# Changing a minibinder against a Streptomyces DUF4158 protein

The target is a DUF4158 domain-containing protein from Streptomyces.

Target sequence: MARTPLDLDELVEHWTLLKDEQALVSGKRGATRLGLAVLLKFYTQYGRFPRNRAELPGEAVEFVARSVQVPASELWVRWSAGRRRCTGRGR

Starting binder sequence: MNLEKEIEKLMEKMMKEAKKILLDFAGDAAKSKKGKKKIEKDVKDLVKFFKRKGIIAKVLKLLLQ

Every structure and outcome here reflects a computed prediction of the interface, not a laboratory measurement.

## The binder's helices and the surface around the target's Y43 and F49

Does the binder with A18K+K31D hold the target more tightly than the starting design, which is the first baseline? No, far less tightly, by the prediction. The binder's A18, in helix 1, rests against the target's F49, while its loop residue K31 has no lasting contact. The variant has no reliable placement on the target. Putting a long, charged lysine against an aromatic ring is the likelier problem, though neither change is tested alone.

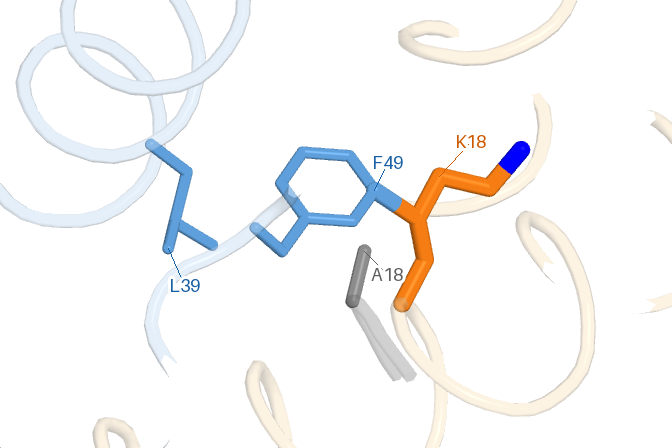
A18K beside the target's L39 and F49, with the old side chain in gray, the new one in orange and target residues in blue. Throughout, dashed lines are the polar contacts of just the one model drawn; some don't hold up in repeat predictions, and the text doesn't count them.

Is D28N+F50Y good or bad for binding? Bad, as predicted here. Binder position 28 stays clear of the target in both forms. In helix 2, the binder's F50 lies against the target's L40, Y43 and F49. Tyrosine loses the F49 contact and forms hydrogen bonds to the target's T44 and the backbone of L40. Those bonds may not repay the cost of taking a hydroxyl out of water.

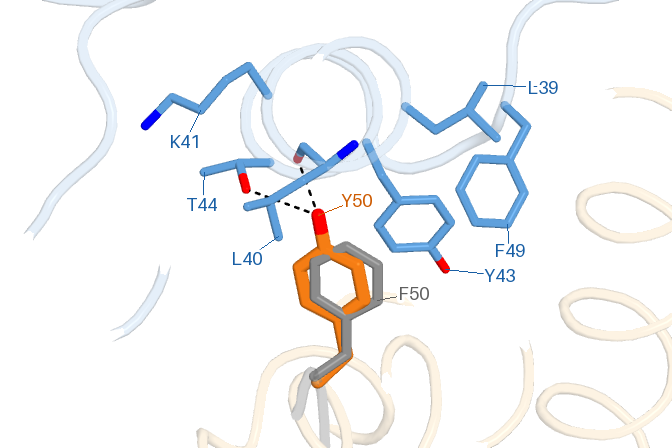
F50Y among the target's L40, Y43, T44 and F49.

Which better describes D42W+F49K, a stronger binder than the baseline or a weaker one? A much weaker one, as computed. The binder's D42 forms a salt bridge with the target's K28, and the binder's F49 covers the target's D20, E21, L24 and L40. The variant cannot be placed with confidence. It gives up both a charge pair and a hydrophobic side chain, and either loss could matter.

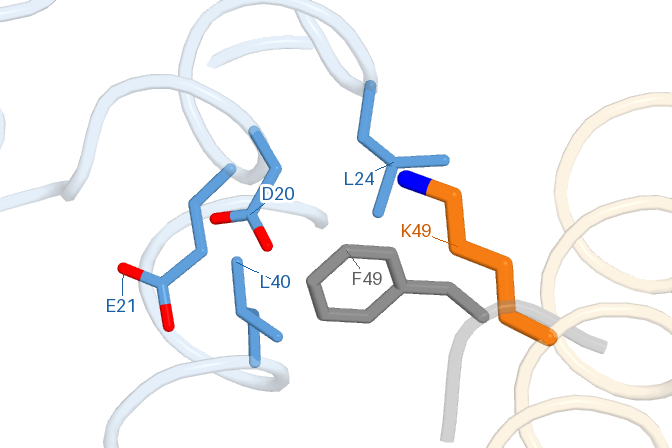
The binder's F49K, laid onto the baseline's pose, with the target's D20, E21, L24 and L40.

Does L3E strengthen, weaken or preserve binding? It roughly preserves it, by this prediction. Neither leucine nor glutamate at this early position in the binder's helix 1 keeps hold of the target. The binder's V59 gains a contact with the target's G47 to no clear effect, and the baseline stays.

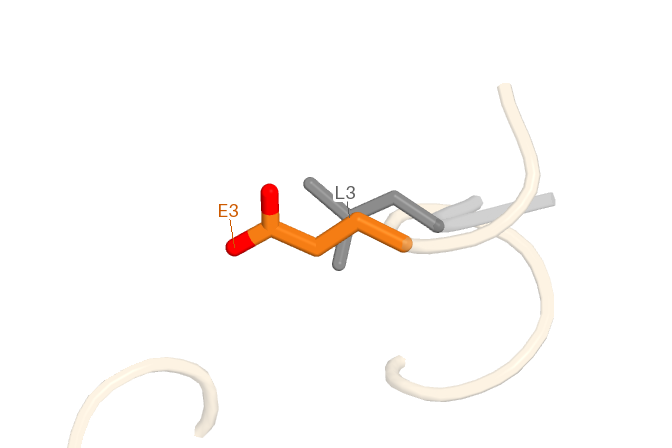
L3E, with no target residue near enough to draw.

Does M14F help, hurt or make no difference? It is predicted to hurt. The binder's M14 lies against the target's Y43 and F49, and so does the phenylalanine. Elsewhere, the binder's F25 and V59 gain contacts, but its L46 loses the target's F49. A flexible methionine may fit between these aromatic residues more easily than a rigid ring does.

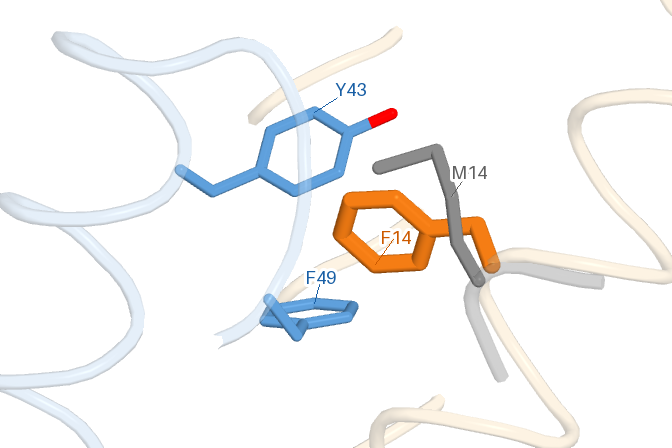
M14F next to the target's Y43 and F49.

Does E17P+F50Y enhance binding? No, it greatly reduces predicted binding, and no dependable pose emerges. The binder's E17 only grazes the target's F49, but it sits within helix 1, where proline would remove a backbone hydrogen bond. F50Y still allowed a pose when paired with D28N, so a disrupted helix is the probable source of the extra damage.

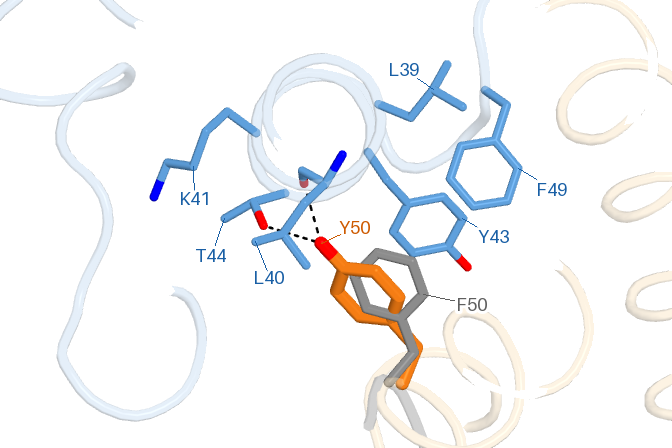
F50Y with the target's L39, L40, Y43, T44 and F49.

## Helices 2 and 3 and the target's surface from D20 to F49

Does A18M+D42N bind more tightly than the baseline? No, it is modelled to bind less tightly. The binder's M18 touches the target's F49, as alanine did. Its N42 reaches the target's L36 but replaces the salt bridge to K28 with a hydrogen bond. The binder's I21, L22 and L46 also lose contacts with the target's P50, G35 and F49, respectively. Extra bulk at 18 or the missing charge at 42 could be responsible.

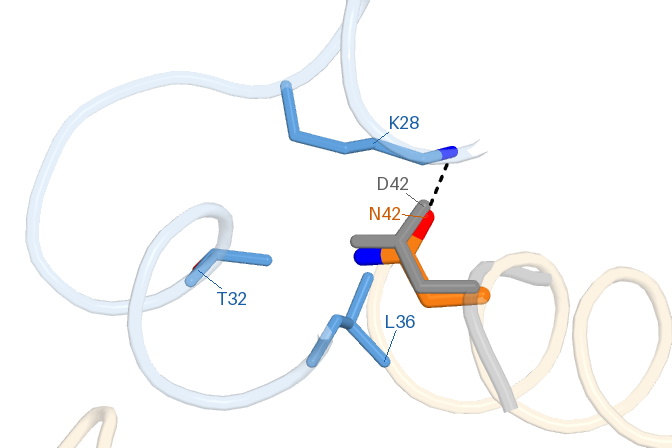
D42N near the target's K28, T32 and L36.

Is L63M good or bad for binding? Neither, according to the prediction. This position near the end of the binder's helix 3 makes no lasting target contact as leucine or methionine, which fits the lack of a clear effect. The change is not kept.

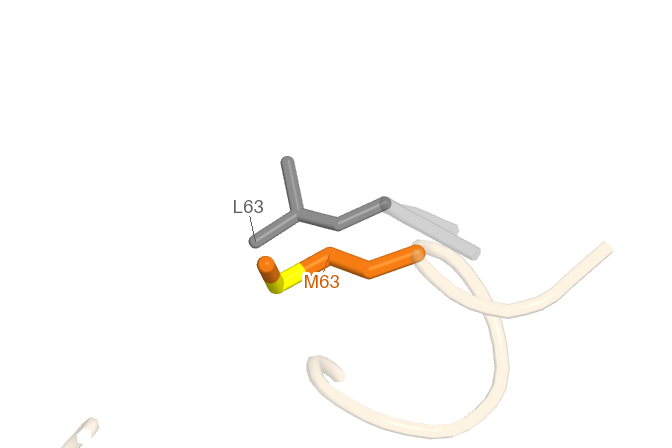
L63M, with no target residue within drawing range.

Is the L46F variant a stronger binder than the baseline, or a weaker one? A weaker one, as modelled. The binder's L46 sits against the target's L36, L40 and F49. Phenylalanine keeps these and adds L39, while the binder's I21 loses the target's P50. The larger ring may disturb the neighboring fit, so touching more residues need not mean packing better.

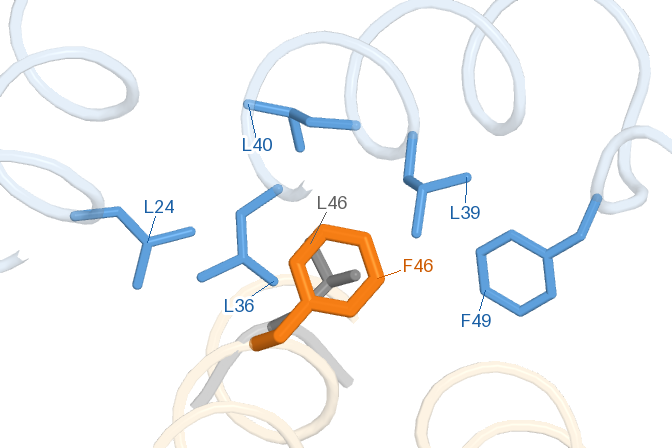
L46F among the target's L24, L36, L39, L40 and F49.

What is the best estimate for K5E+K19F+F50L: does it strengthen, weaken or preserve binding? It strengthens predicted binding, and the variant becomes the baseline. Binder positions 5 and 19 have no lasting target contact before or after. The binder's L50 keeps the target's L40 and Y43 but lets go of F49, while in helix 3 its I55 gains the target's T44 and its V59 gains G47. A smaller side chain at 50 may let that helix settle closer, although the changes are not separated here.

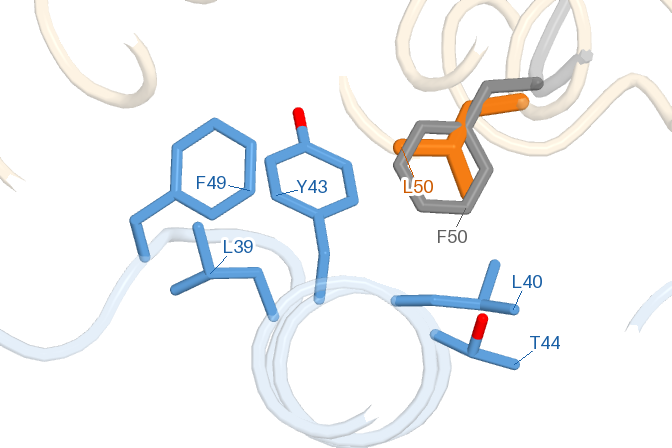
F50L beside the target's L40, Y43, T44 and F49.

How does the binder's F49L rate: helpful, harmful or neutral? Helpful, by the prediction, and it joins the baseline. Leucine meets the same target residues as phenylalanine did: D20, E21, L24 and L40. The gains are next door, where the binder's L46 reaches the target's L24 and its K53 adds a salt bridge to E21. The smaller hydrophobic side chain seems to make room for its neighbors.

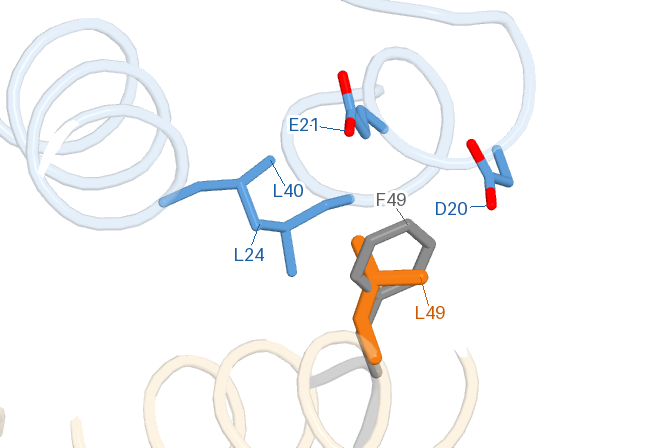
The binder's F49L against the target's D20, E21, L24 and L40.

## The target's W79 region and its acidic edge

Does F25W enhance binding? No, computed binding is about the same, and phenylalanine stays. The binder's F25 touches the target's A31, G35, L75 and W79, with a backbone hydrogen bond to R78. Tryptophan trades the A31 contact and that bond for the target's L39 and L56, and the binder's I21 loses W79. The gains and losses appear to cancel.

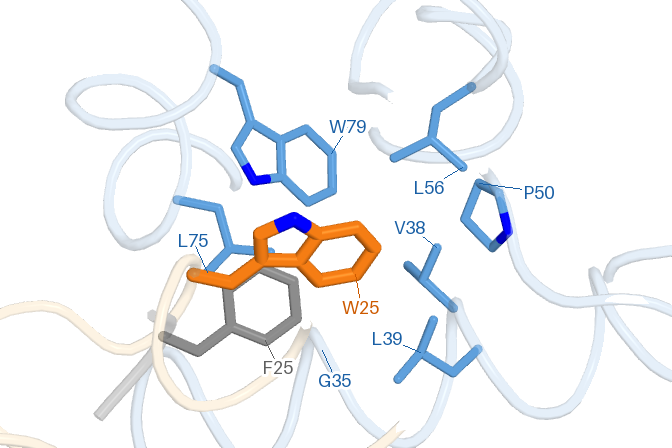
F25W among the target's G35, L39, L56, L75 and W79.

Does D24E+L50F bind more tightly than the baseline? No, it is expected to bind less tightly. Binder position 24 brushes the target's R78 as aspartate, and W79 too as glutamate. Phenylalanine at 50 regains the target's F49, but the binder's D42 loses the target's L36 and its L46 loses L39. Together with the earlier gain involving F50L, this suggests that leucine fits better, though neither trial isolates it.

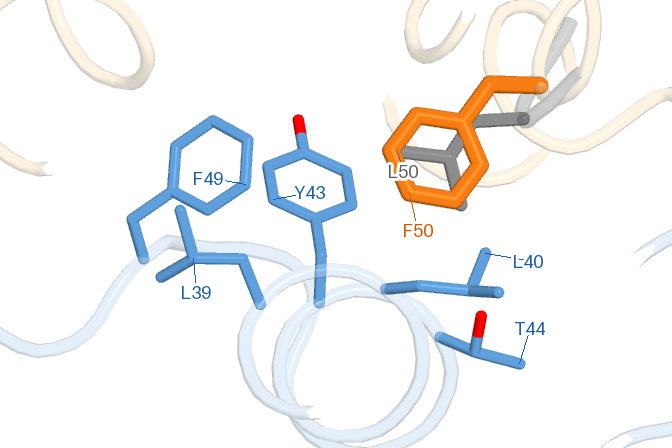
L50F facing the target's L40, Y43, T44 and F49.

Is L49A+K53R+I55L good or bad for binding? Bad, as computed. Alanine at binder position 49 loses all of leucine's steady contacts. Arginine at 53 keeps the salt bridge to the target's E21, loses the one to D20 and comes near the target's like-charged K41. Leucine at 55 keeps the target's T44 but not Y43. Each change gives something up, so none can be singled out.

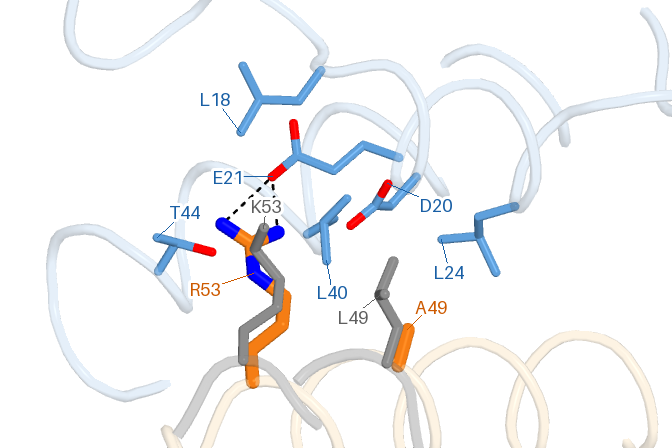
K53R+L49A near the target's D20, E21, L24 and L40.

Which describes D24E+L50K, a stronger binder or a weaker one? A far weaker one, in the prediction. The binder's E24 again only skims the target. Its K50 keeps leucine's partners, the target's L40 and Y43, and forms a salt bridge with E21, but it also approaches the target's positive K41. The binder's L49 loses the target's L24 and L40. The new salt bridge probably cannot offset placing a charge in this hydrophobic patch.

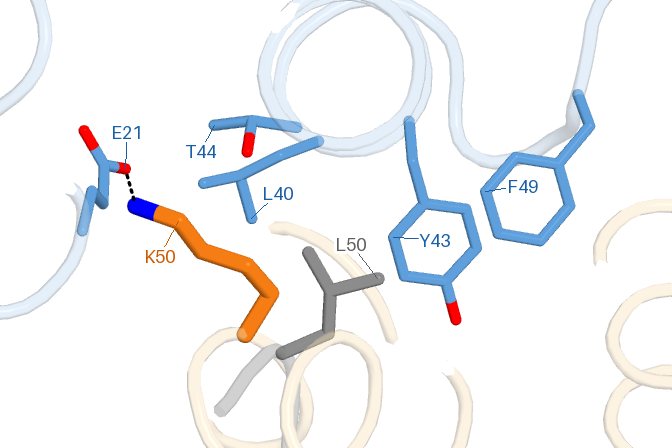
L50K with the target's E21, L40, Y43 and T44.

## Helix 1, from the target's Y43 to R78

Would I21L+D24T strengthen, weaken or preserve binding? It would strengthen it, by this computed estimate, and both changes enter the baseline. The binder's L21 keeps isoleucine's contacts with the target's L39 and W79 and adds F49, while its F25 gains L39. Threonine at 24 only brushes the target's R78 and W79. Leucine's different branching may improve the hydrophobic fit, but a contribution from threonine cannot be excluded.

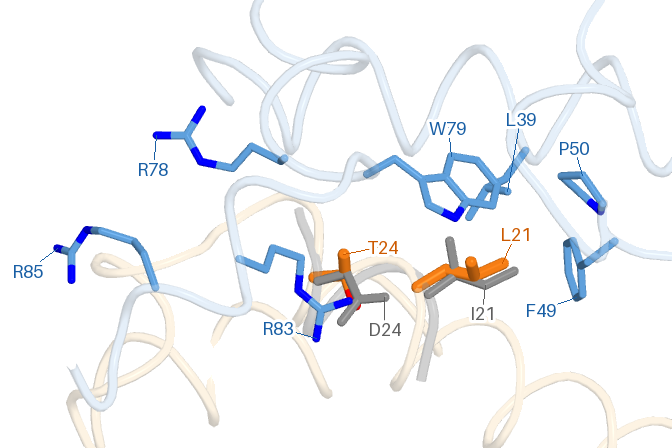
I21L+D24T near the target's L39, F49, R78 and W79.

Does M14R+L49D help, hurt or leave binding alone? It hurts predicted binding badly, leaving no trustworthy pose. The binder's M14 lies on the target's Y43 and F49, and its L49 lies on the target's D20, E21, L24 and L40. Both hydrophobic side chains become charged, and the aspartate would face two acidic residues. Lost packing and repulsion are both plausible causes.

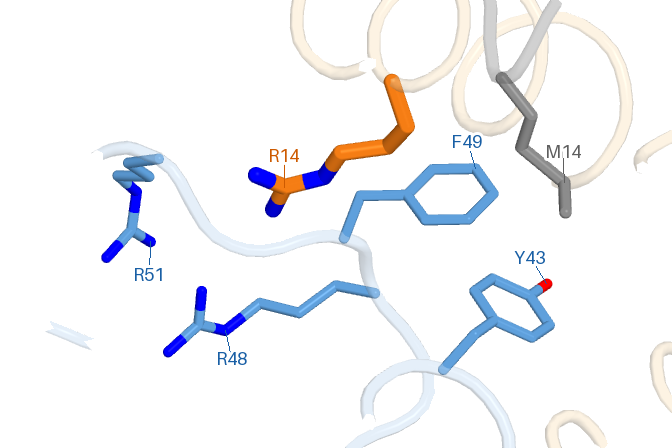
M14R beside the target's Y43, R48, F49 and R51.

Does L10Y+M14D+F25Y enhance binding? No, modelled binding falls sharply. Binder position 10 loses its faint touch on the target's Y43, while Y25 keeps all of phenylalanine's contacts. The binder's D14 still meets the target's Y43 and F49, with a hydrogen bond to Y43, which now touches the binder's I56 in place of V59. A charge against these rings is the leading suspect, though it is not tested alone.

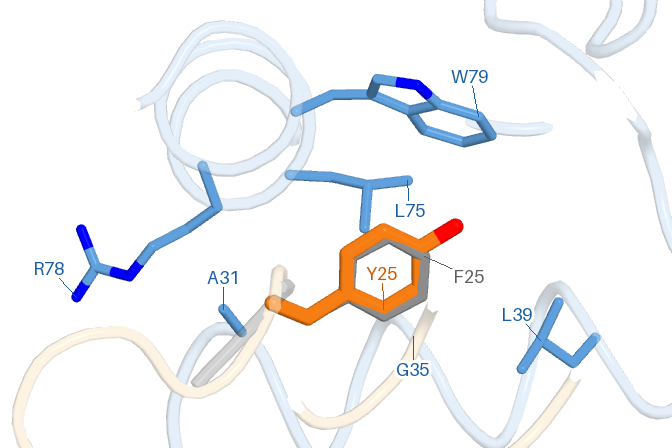
F25Y among the target's A31, G35, L39, L75, R78 and W79.

Does L10V+A26P+R52Y bind more tightly than the baseline? No, it is predicted to bind far less tightly. Binder position 10 still grazes the target's Y43, position 26 adds A31 to its glancing contacts with the target's T32 and R78, and Y52 just reaches the target's D20. These small shifts do not explain the drop. Proline may distort helix 1 right beside the binder's F25.

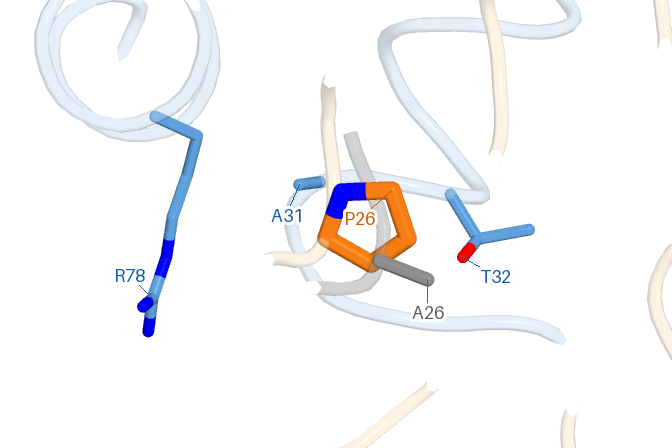
A26P near the target's A31, T32 and R78.

## The interface as a whole

The best design carries K5E+K19F+I21L+D24T+F49L+F50L. It is predicted to bind far better than the starting design, and its interface is modelled with confidence.

Final binder sequence: MNLEEEIEKLMEKMMKEAFKLLLTFAGDAAKSKKGKKKIEKDVKDLVKLLKRKGIIAKVLKLLLQ

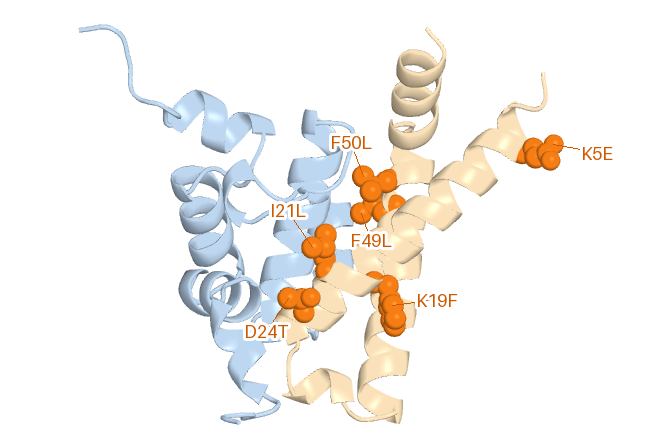
The final complex, with the target in pale blue, the binder in pale orange and the side chains that differ from the start as orange spheres.

What does this target want from a binder? The predictions favor a closely fitted hydrophobic face. In the binder's helix 1, that means flexible M14 and small A18 by the target's F49, L21 and L22 against its L39, and an aromatic ring at 25 by its L75 and W79, where phenylalanine and tryptophan do about equally well. In helix 2, leucine is favored over phenylalanine at 46 and 49, and probably at 50, all around the target's L40. The binder's I55 and V59 complete the face over the target's Y43.

At the rim, the favored design pairs the binder's acidic D42 with the target's K28, and its basic K53 with the target's D20 and E21. Binder positions 3 and 63, away from the interface, tolerate the changes tried.

The predictions argue against added bulk at binder positions 14 and 46. With less certainty, because the changes came in groups, they also argue against charge at 14, 18, 49 or 50, alanine at 49, loss of the rim's salt bridges, and proline in helix 1.